Engineer: The target is a SpoVG family regulatory protein from the Terrabacteria group: MQITNVRIILIKDDASVLKGIASVIFDDVFLVRDIRIIENEKGMFISMPSKKTAKGIIKNIAHPLNAETRKMMEIEIYKAYDLKKQDLANDNQEKTELN

The starting antibody Fv, numbered sequentially along each chain, is: VH: EVQLVESGGGLVQPGGSLRLSCAASGFTIRRRNMNWVRQAPGKGLEWVGEIRSKSKGGTTHYAESVKGRFTISRDDSKNSLYLQMNSLKTEDTAVYYCARLTNDLLDISDNDYNMDPWGQGTTVTVSS VL: DIVMTQTPLSLSVTPGQPASISCKSSQSVEDIFGDLELNWVLQKPGQSPQRLIYEASDRDSGVPDRFSGSGSGTDFTLKISRVEAEDVGVYYCMQIKSNPTFGQGTKLEIK

In silico complex, binder last:
Amino acid sequence: MQITNVRIILIKDDASVLKGIASVIFDDVFLVRDIRIIENEKGMFISMPSKKTAKGIIKNIAHPLNAETRKMMEIEIYKAYDLKKQDLANDNQEKTELN
Amino acid sequence: EVQLVESGGGLVQPGGSLRLSCAASGFTIRRRNMNWVRQAPGKGLEWVGEIRSKSKGGTTHYAESVKGRFTISRDDSKNSLYLQMNSLKTEDTAVYYCARLTNDLLDISDNDYNMDPWGQGTTVTVSS
Amino acid sequence: DIVMTQTPLSLSVTPGQPASISCKSSQSVEDIFGDLELNWVLQKPGQSPQRLIYEASDRDSGVPDRFSGSGSGTDFTLKISRVEAEDVGVYYCMQIKSNPTFGQGTKLEIK
């Protein structure tokens, strides 16, 4: 099982622990949306799509079943996230120089 | 404030050439694909072509009606987009707009995503 | 290229009445992430085009909630629940899944 595409939407609010939202396609045939990229003082992790039940319990609706798969997802998502962040940082620097 | 301003339009004879410019302000074009769209008098909108961002390969794509005659270029350092028009025909008479047309988000609160900049247009008249 | 076909090409509407514009694409405008790359654009008289709706159904900031977009696959609809004088102009659907293409436009006039 391989990740064949990743899309990242960055969160602009620098005070937020939510840093981005990822969409991932596996083997060109299966899409998972709303994977959250979280960074707090303990580090960065991904949070799987979830739903709040009527009892207020948060329950994942799509998630890896083993550590190997979770690690593979983290590697690909963080790579895409870092590239997207770098592109945004370059944009802001160029905008300042042009103005 | 996000703005696109086209310039360089004018009257030209068939077979002639003209170069249009588009200056962007309030955002940088570097990470964005940029487009030219035209509108003939009394007609609808027609896509002319696109130039992709450098990070996406910097490739150009054209409508069949202009392929081989028009060339799109960009200068990211000047935040500007260009359209070189050669071998002009009377059917190229139109108002020419530059536009982003993209729906790509930088983030959920991205003000650039909530903006759909089109320029005010520059008029090209090809007439003998 | 994806051909976009609008109907009707012209509408004359009494103020306060609803209006509906259909747009059909020759092939799916859904991207690989499941998003519909279908926009609605309004060009008011003497003005540049402005986007109203993106991703088939999402309103741009500042667009009144009397405008709504819907559809899936190849069939899309723009509805105006109560037409106002300021709504006059030409409405285009457009796709950006591939090389962008526009519908022919629907001219909305007040009766």
């Amino acid at each position: 099982m391989q990740i064949t595409n990743v899309r990242i939407i960055l969160i602009k609010d620098d005070a937020s622990v939510l840093k981005g939202i990822a969409s991932v396609i596996f083997d060109d045939v299966f899409l998972v949306r709303d994977i959250r990229i979280i960074e707090n003082e303990k580090g960065m992790f991904i949070s799987m799509p979830s739903k709040k039940t009527a009892k207020g319990i948060i329950k994942n609706i799509a998630h890896p079943l083993n550590a190997e798969t979770r690690k593979m997802m983290e590697i690909e998502i963080y790579k895409a996230y870092d590239l997207k962040k770098q592109d945004l940082a370059n944009d802001n620097q160029e905008k300042t120089e042009l103005n | 404030e996000v703005q696109l301003v086209e310039s360089g339009g004018g009257l030209v004879q068939p077979g002639g050439s003209l170069r249009l410019s588009c200056a962007a302000s309030g955002f940088t074009i570097r990470r964005r694909n940029m487009n030219w769209v035209r509108q003939a008098p009394g007609k609808g909108l027609e896509w002319v072509g696109e130039i992709r961002s450098k990070s996406k390969g910097g490739t150009t794509h054209y409508a069949e009606s202009v392929k081989g005659r028009f060339t799109i270029s960009r200068d990211d350092s000047k935040n500007s987009l260009y359209l070189q028009m050669n071998s002009l025909k009377t059917e190229d008479t139109a108002v020419y707009y530059c536009a982003r047309l993209t729906n790509d988000l930088l983030d959920i609160s991205d003000n650039d995503y909530n903006m759909d900049p089109w320029g005010q247009g520059t008029t090209v008249t090809v007439s003998s | 290229d994806i051909v976009m076909t609008q109907t009707p090409l012209s509408l004359s509407v009494t103020p306060g009445q609803p209006a509906s514009i259909s747009c059909k694409s020759s092939q799916s405008v859904e991207d690989i992430f499941g998003d519909l790359e279908l926009n609605w654009v309004l060009q008011k008289p003497g003005q540049s085009p402005q986007r109203l709706i993106y991703e088939a159904s999402d309103r741009d900031s500042g667009v009144p909630d009397r405008f709504s977009g819907s559809g899936s696959g190849t069939d899309f609809t723009l509805k105006i629940s109560r037409v106002e004088a300021e709504d006059v102009g030409v409405y285009y659907c457009m796709q950006i899944k591939s090389n962008p293409t526009f519908g022919q436009g629907t001219k909305l006039e007040i009766k």

Analyst: All structures and binding changes here are computed predictions, not laboratory measurements.

Engineer: What does light-chain G34K do in CDR-L1?

Analyst: It is predicted to impair binding. Neither version settles into a reliable pose, so contacts cannot say why. The starting antibody remains the parent sequence.

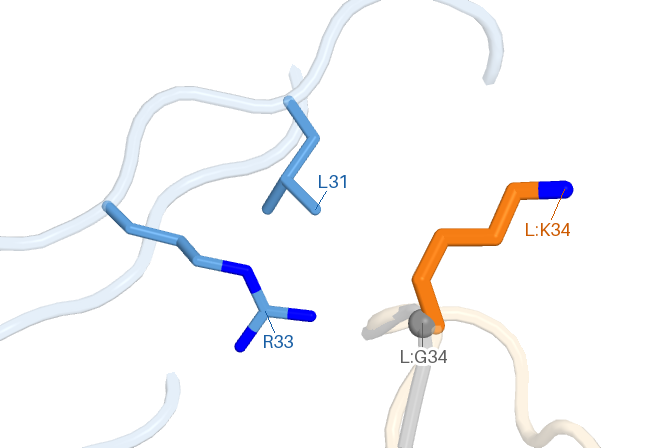
Light-chain G34K, with the old residue gray, the new one orange, and target Leu31 and Arg33 blue. Each close-up shows one of several predicted models, with close polar atoms joined by dashes; some don't hold up in repeat predictions, and the text doesn't count them.

Engineer: And heavy-chain D107Q, in CDR-H3?

Analyst: This replacement is predicted to improve binding greatly. A credible pose emerges, with Gln107 lying against target Arg7 and hydrogen-bonding to it. Shedding the negative charge may help the loop settle, though the aspartate's contacts are unknown. This becomes the parent sequence.

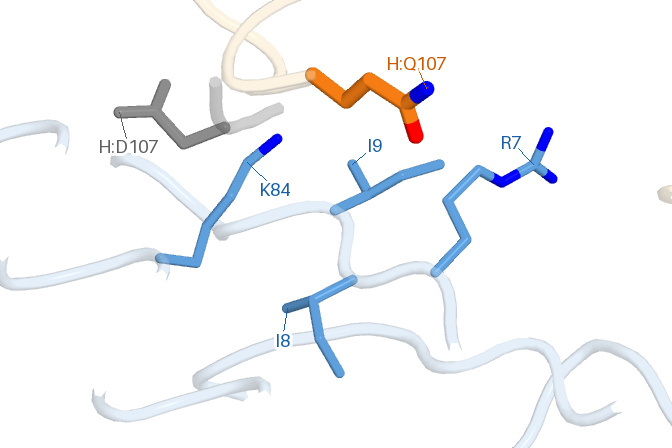
Heavy-chain D107Q near target Arg7, Ile9 and Lys84, with the old binder overlaid on the new pose.

Engineer: What about heavy-chain T28N+I108A+N114R?

Analyst: Together they are predicted to impair binding. In CDR-H1, Asn28 touches target Leu98, giving up threonine's hydrogen bond to target Asp91 and contacts with Glu94 and Lys95. In CDR-H3, Ala108 trades packing against target Leu10 for a backbone hydrogen bond, while position 114 stays unengaged. Heavy-chain Arg31 also loses its salt bridge to target Asp91. No single replacement can be blamed.

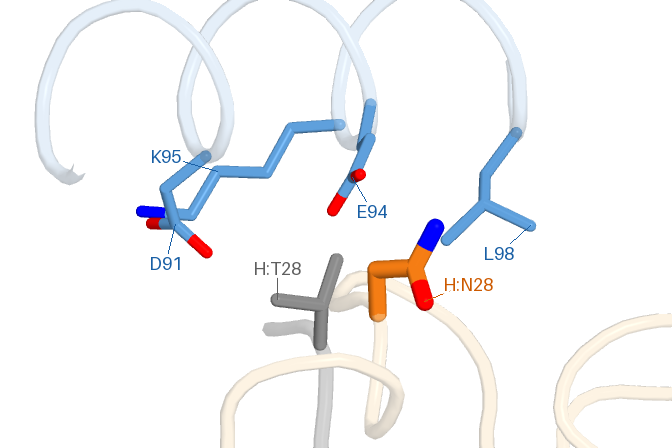
Heavy-chain T28N with target Asp91, Glu94, Lys95 and Leu98.

Engineer: How does heavy-chain D104N fare?

Analyst: It is predicted to impair binding severely. Neither residue holds a lasting contact with the target, and some packing is even gained elsewhere, so the contacts leave this unexplained. The aspartate might support the shape of CDR-H3.

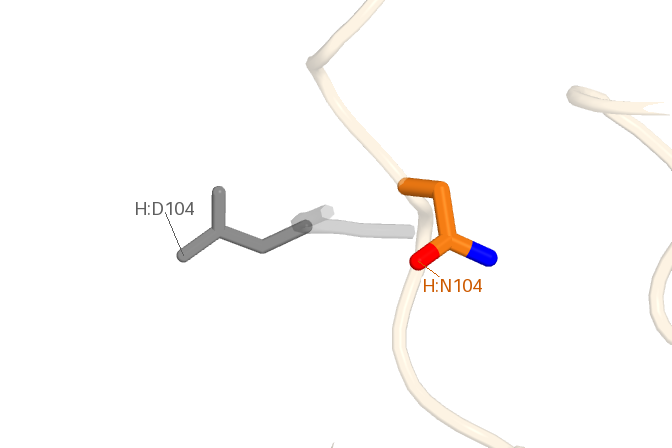
Heavy-chain D104N, with the old binder overlaid on the new pose and no target residue close enough to draw.

Engineer: What happens with heavy-chain T28N+Q107V+S109G?

Analyst: The combination is predicted to improve binding and becomes the parent sequence. Val107 leaves target Arg7 to nestle against Leu10, Lys12 and Leu88, whose hydrocarbon portions plausibly suit valine. Gly109 loses serine's backbone bond to target Leu10, and Asn28 again shifts to target Leu98. Heavy-chain Leu106 and Tyr113 gain contacts with target Ile9 and Asp91, respectively. The loop may fit better overall, but the credit cannot be divided.

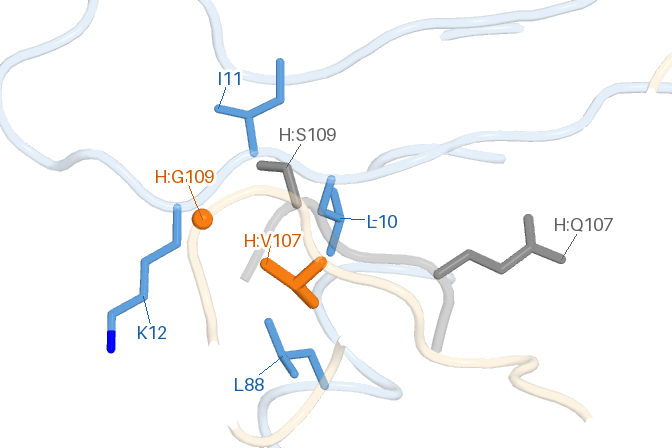
Heavy-chain Q107V+S109G near target Leu10, Ile11, Lys12 and Leu88, with the old binder overlaid on the new pose.

Engineer: What does heavy-chain L106E do to that sequence?

Analyst: It is predicted to impair binding. Glu106 gains a salt bridge to target Lys84 and a backbone bond to Leu10, but leucine's packing against Ile9 disappears. Heavy-chain Arg31, Asp104 and Leu105 also lose contacts with the target helix. Those losses apparently outweigh the new bonds.

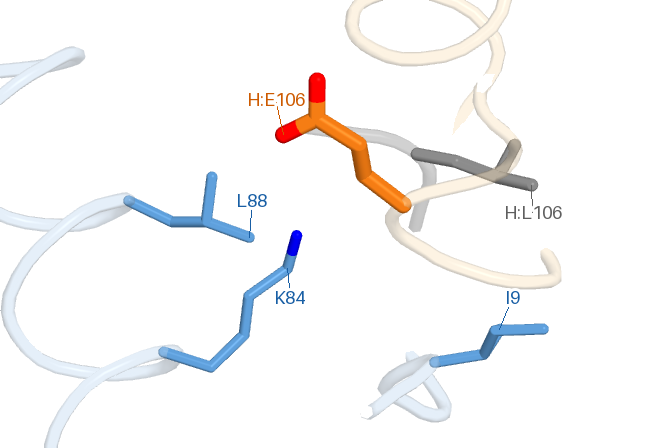
Heavy-chain L106E with target Ile9, Lys84 and Leu88.

Engineer: And heavy-chain R30K+R31T together with light-chain F33L?

Analyst: These are predicted to impair binding sharply, leaving no trustworthy pose. In the parent sequence, both arginines pair with target Glu94, and heavy-chain Arg31 also pairs with target Asp87. Light-chain Phe33 covers target strand residues Asn5, Val6, Arg7, Ser23 and Ile25. Disturbing either patch could be responsible.

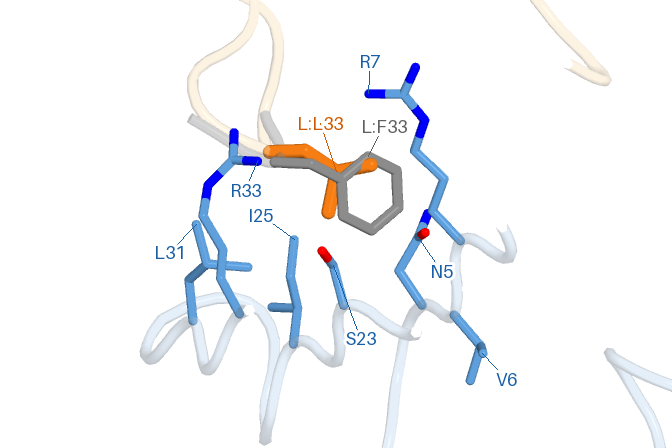
Light-chain F33L with target Asn5, Val6, Arg7, Ser23, Ile25 and Arg33.

Engineer: What about heavy-chain L105K, in CDR-H3?

Analyst: Lysine there is predicted to impair binding greatly. Leu105 rests against target helix residues Asp87 and Asp91. Lysine might seem a natural partner for those acids, yet it contacts target Ile9 instead, while heavy-chain Leu106 loses that contact. This suggests the leucine helps position the loop.

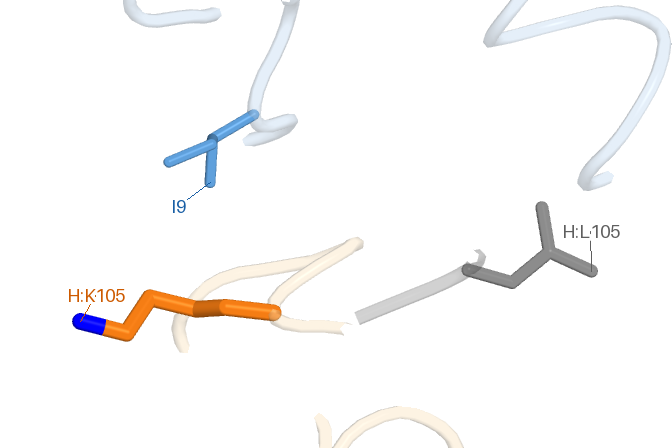
Heavy-chain L105K near target Ile9, with the old binder overlaid on the new pose.

Engineer: How about heavy-chain L106E+I108A with light-chain L36E?

Analyst: This design is predicted to impair binding. Glu106 again pairs with target Lys84. Ala108 keeps the backbone bonds to target Leu10 and Lys12 but lacks isoleucine's packing against Ile9 and Ile11. Light-chain position 36 has no consistent target partner either way. Reduced hydrophobic contact is a plausible cause.

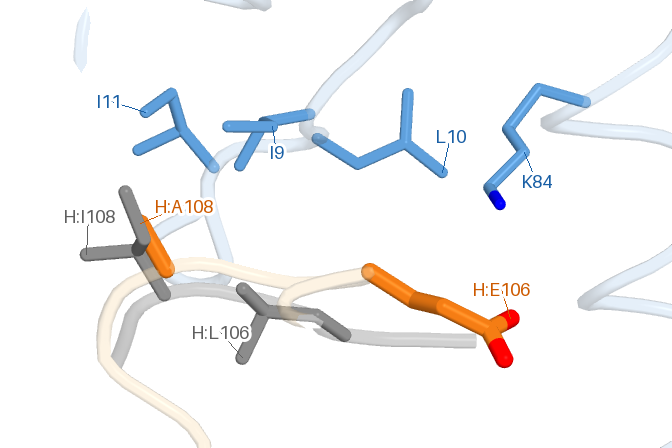
Heavy-chain L106E+I108A with target Ile9, Leu10, Ile11 and Lys84.

Engineer: What does heavy-chain S55K do in CDR-H2?

Analyst: Predicted binding is essentially unchanged, so the parent sequence stays. Lysine forms a salt bridge with target Asp87 where serine had no regular partner. The cost of stripping water from both charges may cancel their attraction.

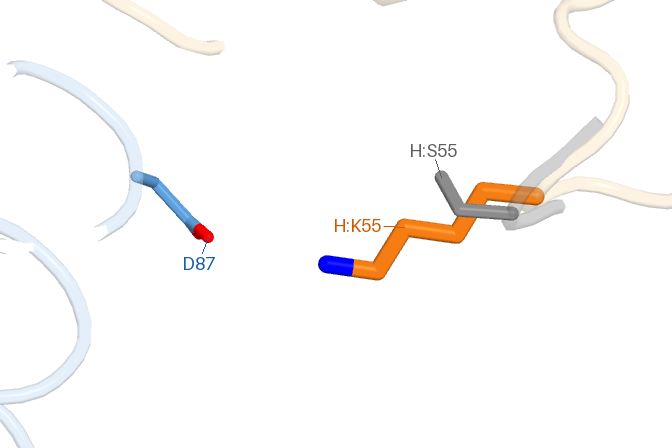
Heavy-chain S55K with target Asp87.

Engineer: And heavy-chain G26Y, in CDR-H1?

Analyst: Binding is predicted to stay about the same, and the replacement is not kept. Glycine grazes target Lys95 and Asn99, while tyrosine leans on Asn99. Contact with this terminal residue probably adds little.

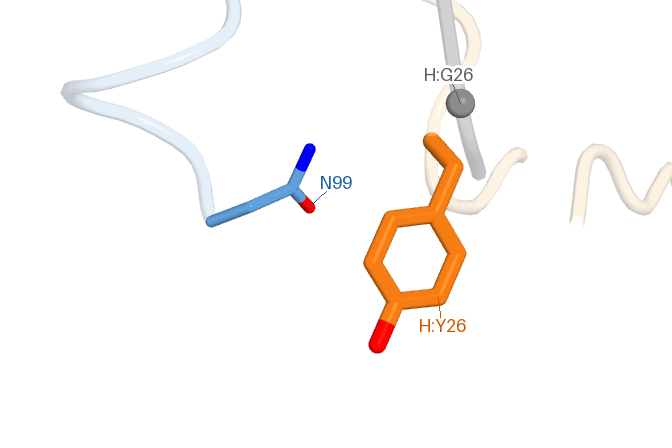
Heavy-chain G26Y with target Asn99.

Engineer: What about heavy-chain G26N?

Analyst: Asparagine is predicted to impair binding. It loses even glycine's glancing contacts, and heavy-chain Leu105 comes away from target Asp91, so the effect may be indirect.

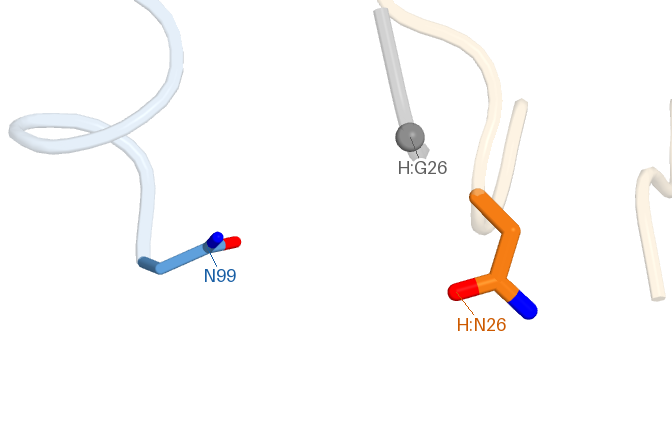
Heavy-chain G26N with target Asn99.

Engineer: How does heavy-chain R32F+L106E+I108A fare?

Analyst: The trio is predicted to impair binding. In CDR-H1, Phe32 forfeits arginine's salt bridge to target Asp91. Glu106 and Ala108 bond to the target's backbone, but their predecessors' packing against Ile9 and Ile11 is gone. Both kinds of loss may contribute.

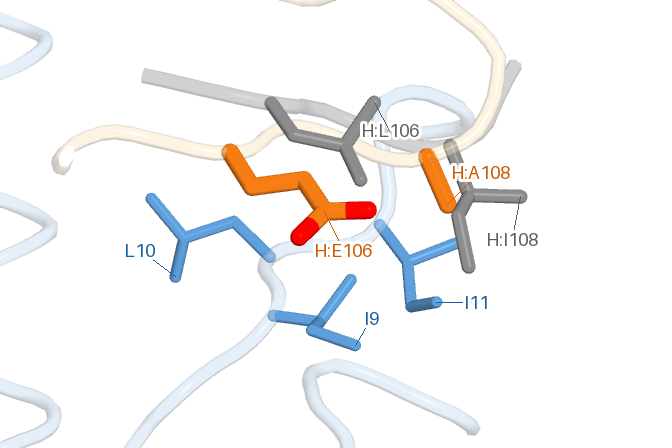
Heavy-chain L106E+I108A with target Ile9, Leu10 and Ile11.

Engineer: And heavy-chain R32F alone?

Analyst: By itself it is predicted to impair binding severely. Phenylalanine finds no stable partner to replace target Asp91. Heavy-chain Arg31 picks up that acid but releases target Glu94, suggesting that one arginine cannot cover for the other. The contacts don't explain why the preceding design suffers less.

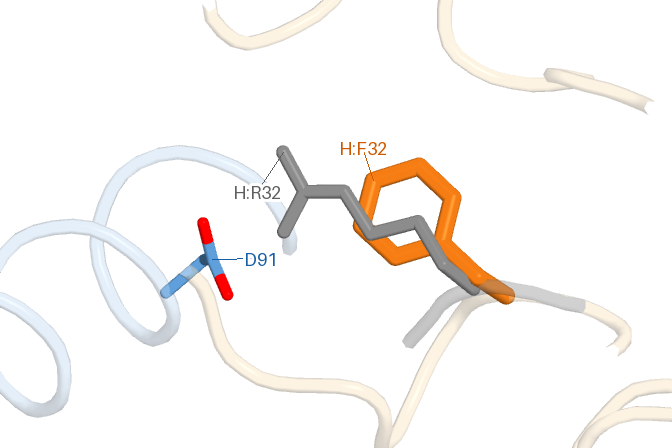
Heavy-chain R32F with target Asp91.

Engineer: What happens with heavy-chain G26E+L105V+Y113F?

Analyst: These replacements are predicted to impair binding greatly. Phe113 still touches target Leu88 and Asp91 but loses tyrosine's hydrogen bonds to Asp91 and Asn92, presumably for want of the hydroxyl. The shorter Val105 leaves the helix and only brushes target Ile9, while Glu26 remains peripheral. Heavy-chain Arg32 loses its salt bridge too. A loosened hold on the helix is the likely cause, though no replacement is isolated.

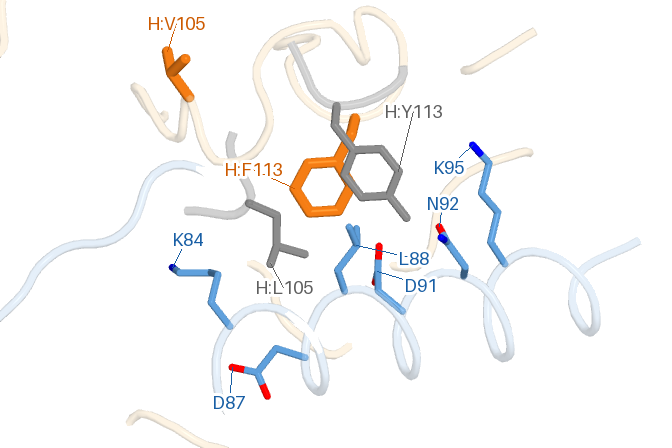
Heavy-chain L105V+Y113F with target Asp87, Leu88, Asp91 and Asn92.

Engineer: What about heavy-chain G26D?

Analyst: Aspartate is predicted to impair binding. It skims target Asn99 and loses glycine's faint contact with Lys95, which heavy-chain Asn28 now touches. Such small shifts offer no clear explanation.

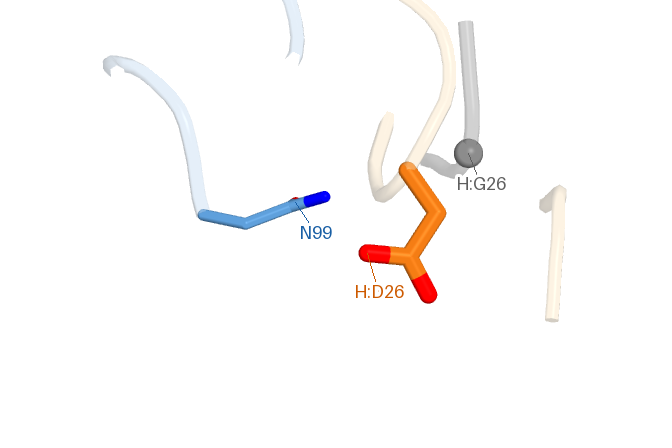
Heavy-chain G26D with target Asn99.

Engineer: Which design comes out best overall?

Analyst: The one carrying heavy-chain T28N+D107V+S109G relative to the start, a combination predicted to improve binding greatly: VH: EVQLVESGGGLVQPGGSLRLSCAASGFNIRRRNMNWVRQAPGKGLEWVGEIRSKSKGGTTHYAESVKGRFTISRDDSKNSLYLQMNSLKTEDTAVYYCARLTNDLLVIGDNDYNMDPWGQGTTVTVSS VL: DIVMTQTPLSLSVTPGQPASISCKSSQSVEDIFGDLELNWVLQKPGQSPQRLIYEASDRDSGVPDRFSGSGSGTDFTLKISRVEAEDVGVYYCMQIKSNPTFGQGTKLEIK

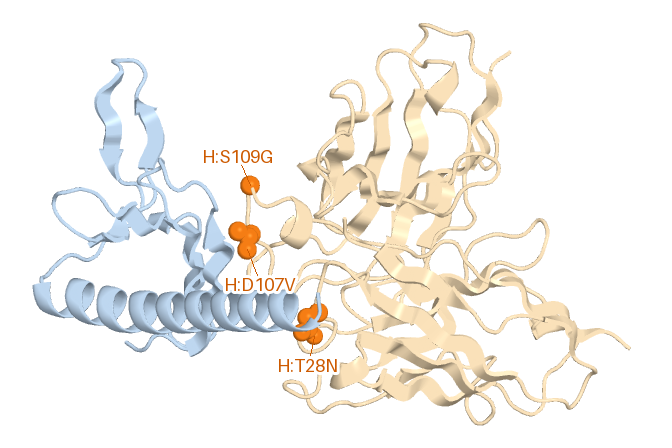
The whole final complex, with the target pale blue, the binder pale orange and side chains that differ from the start as orange spheres.

Engineer: What does this target want from a binder?

Analyst: Along its acidic helix, the predictions favor heavy-chain arginines at 30, 31 and 32 facing target Asp87, Asp91 and Glu94, with the clearest evidence for Arg32. They also favor heavy-chain Leu105 for packing and Tyr113 for hydrogen bonds.

Along target Ile9 to Lys12, they favor hydrophobic heavy-chain Leu106, Val107 and Ile108, with backbone pairing from 108. Light-chain Phe33 supplies an aromatic ring against the strands, while light-chain Asp31 and Asp35 pair with target Arg7, and the latter with Arg33 too, though none of these is varied alone.

In the heavy chain, the predictions favor keeping Asp104 and avoiding lysine at 105, glutamate at 106, phenylalanine at 32, and asparagine or aspartate at 26. Alanine at 108 looks unfavorable, but appears only in combinations. An extra salt bridge is no guarantee of better predicted binding, especially when it costs hydrophobic packing.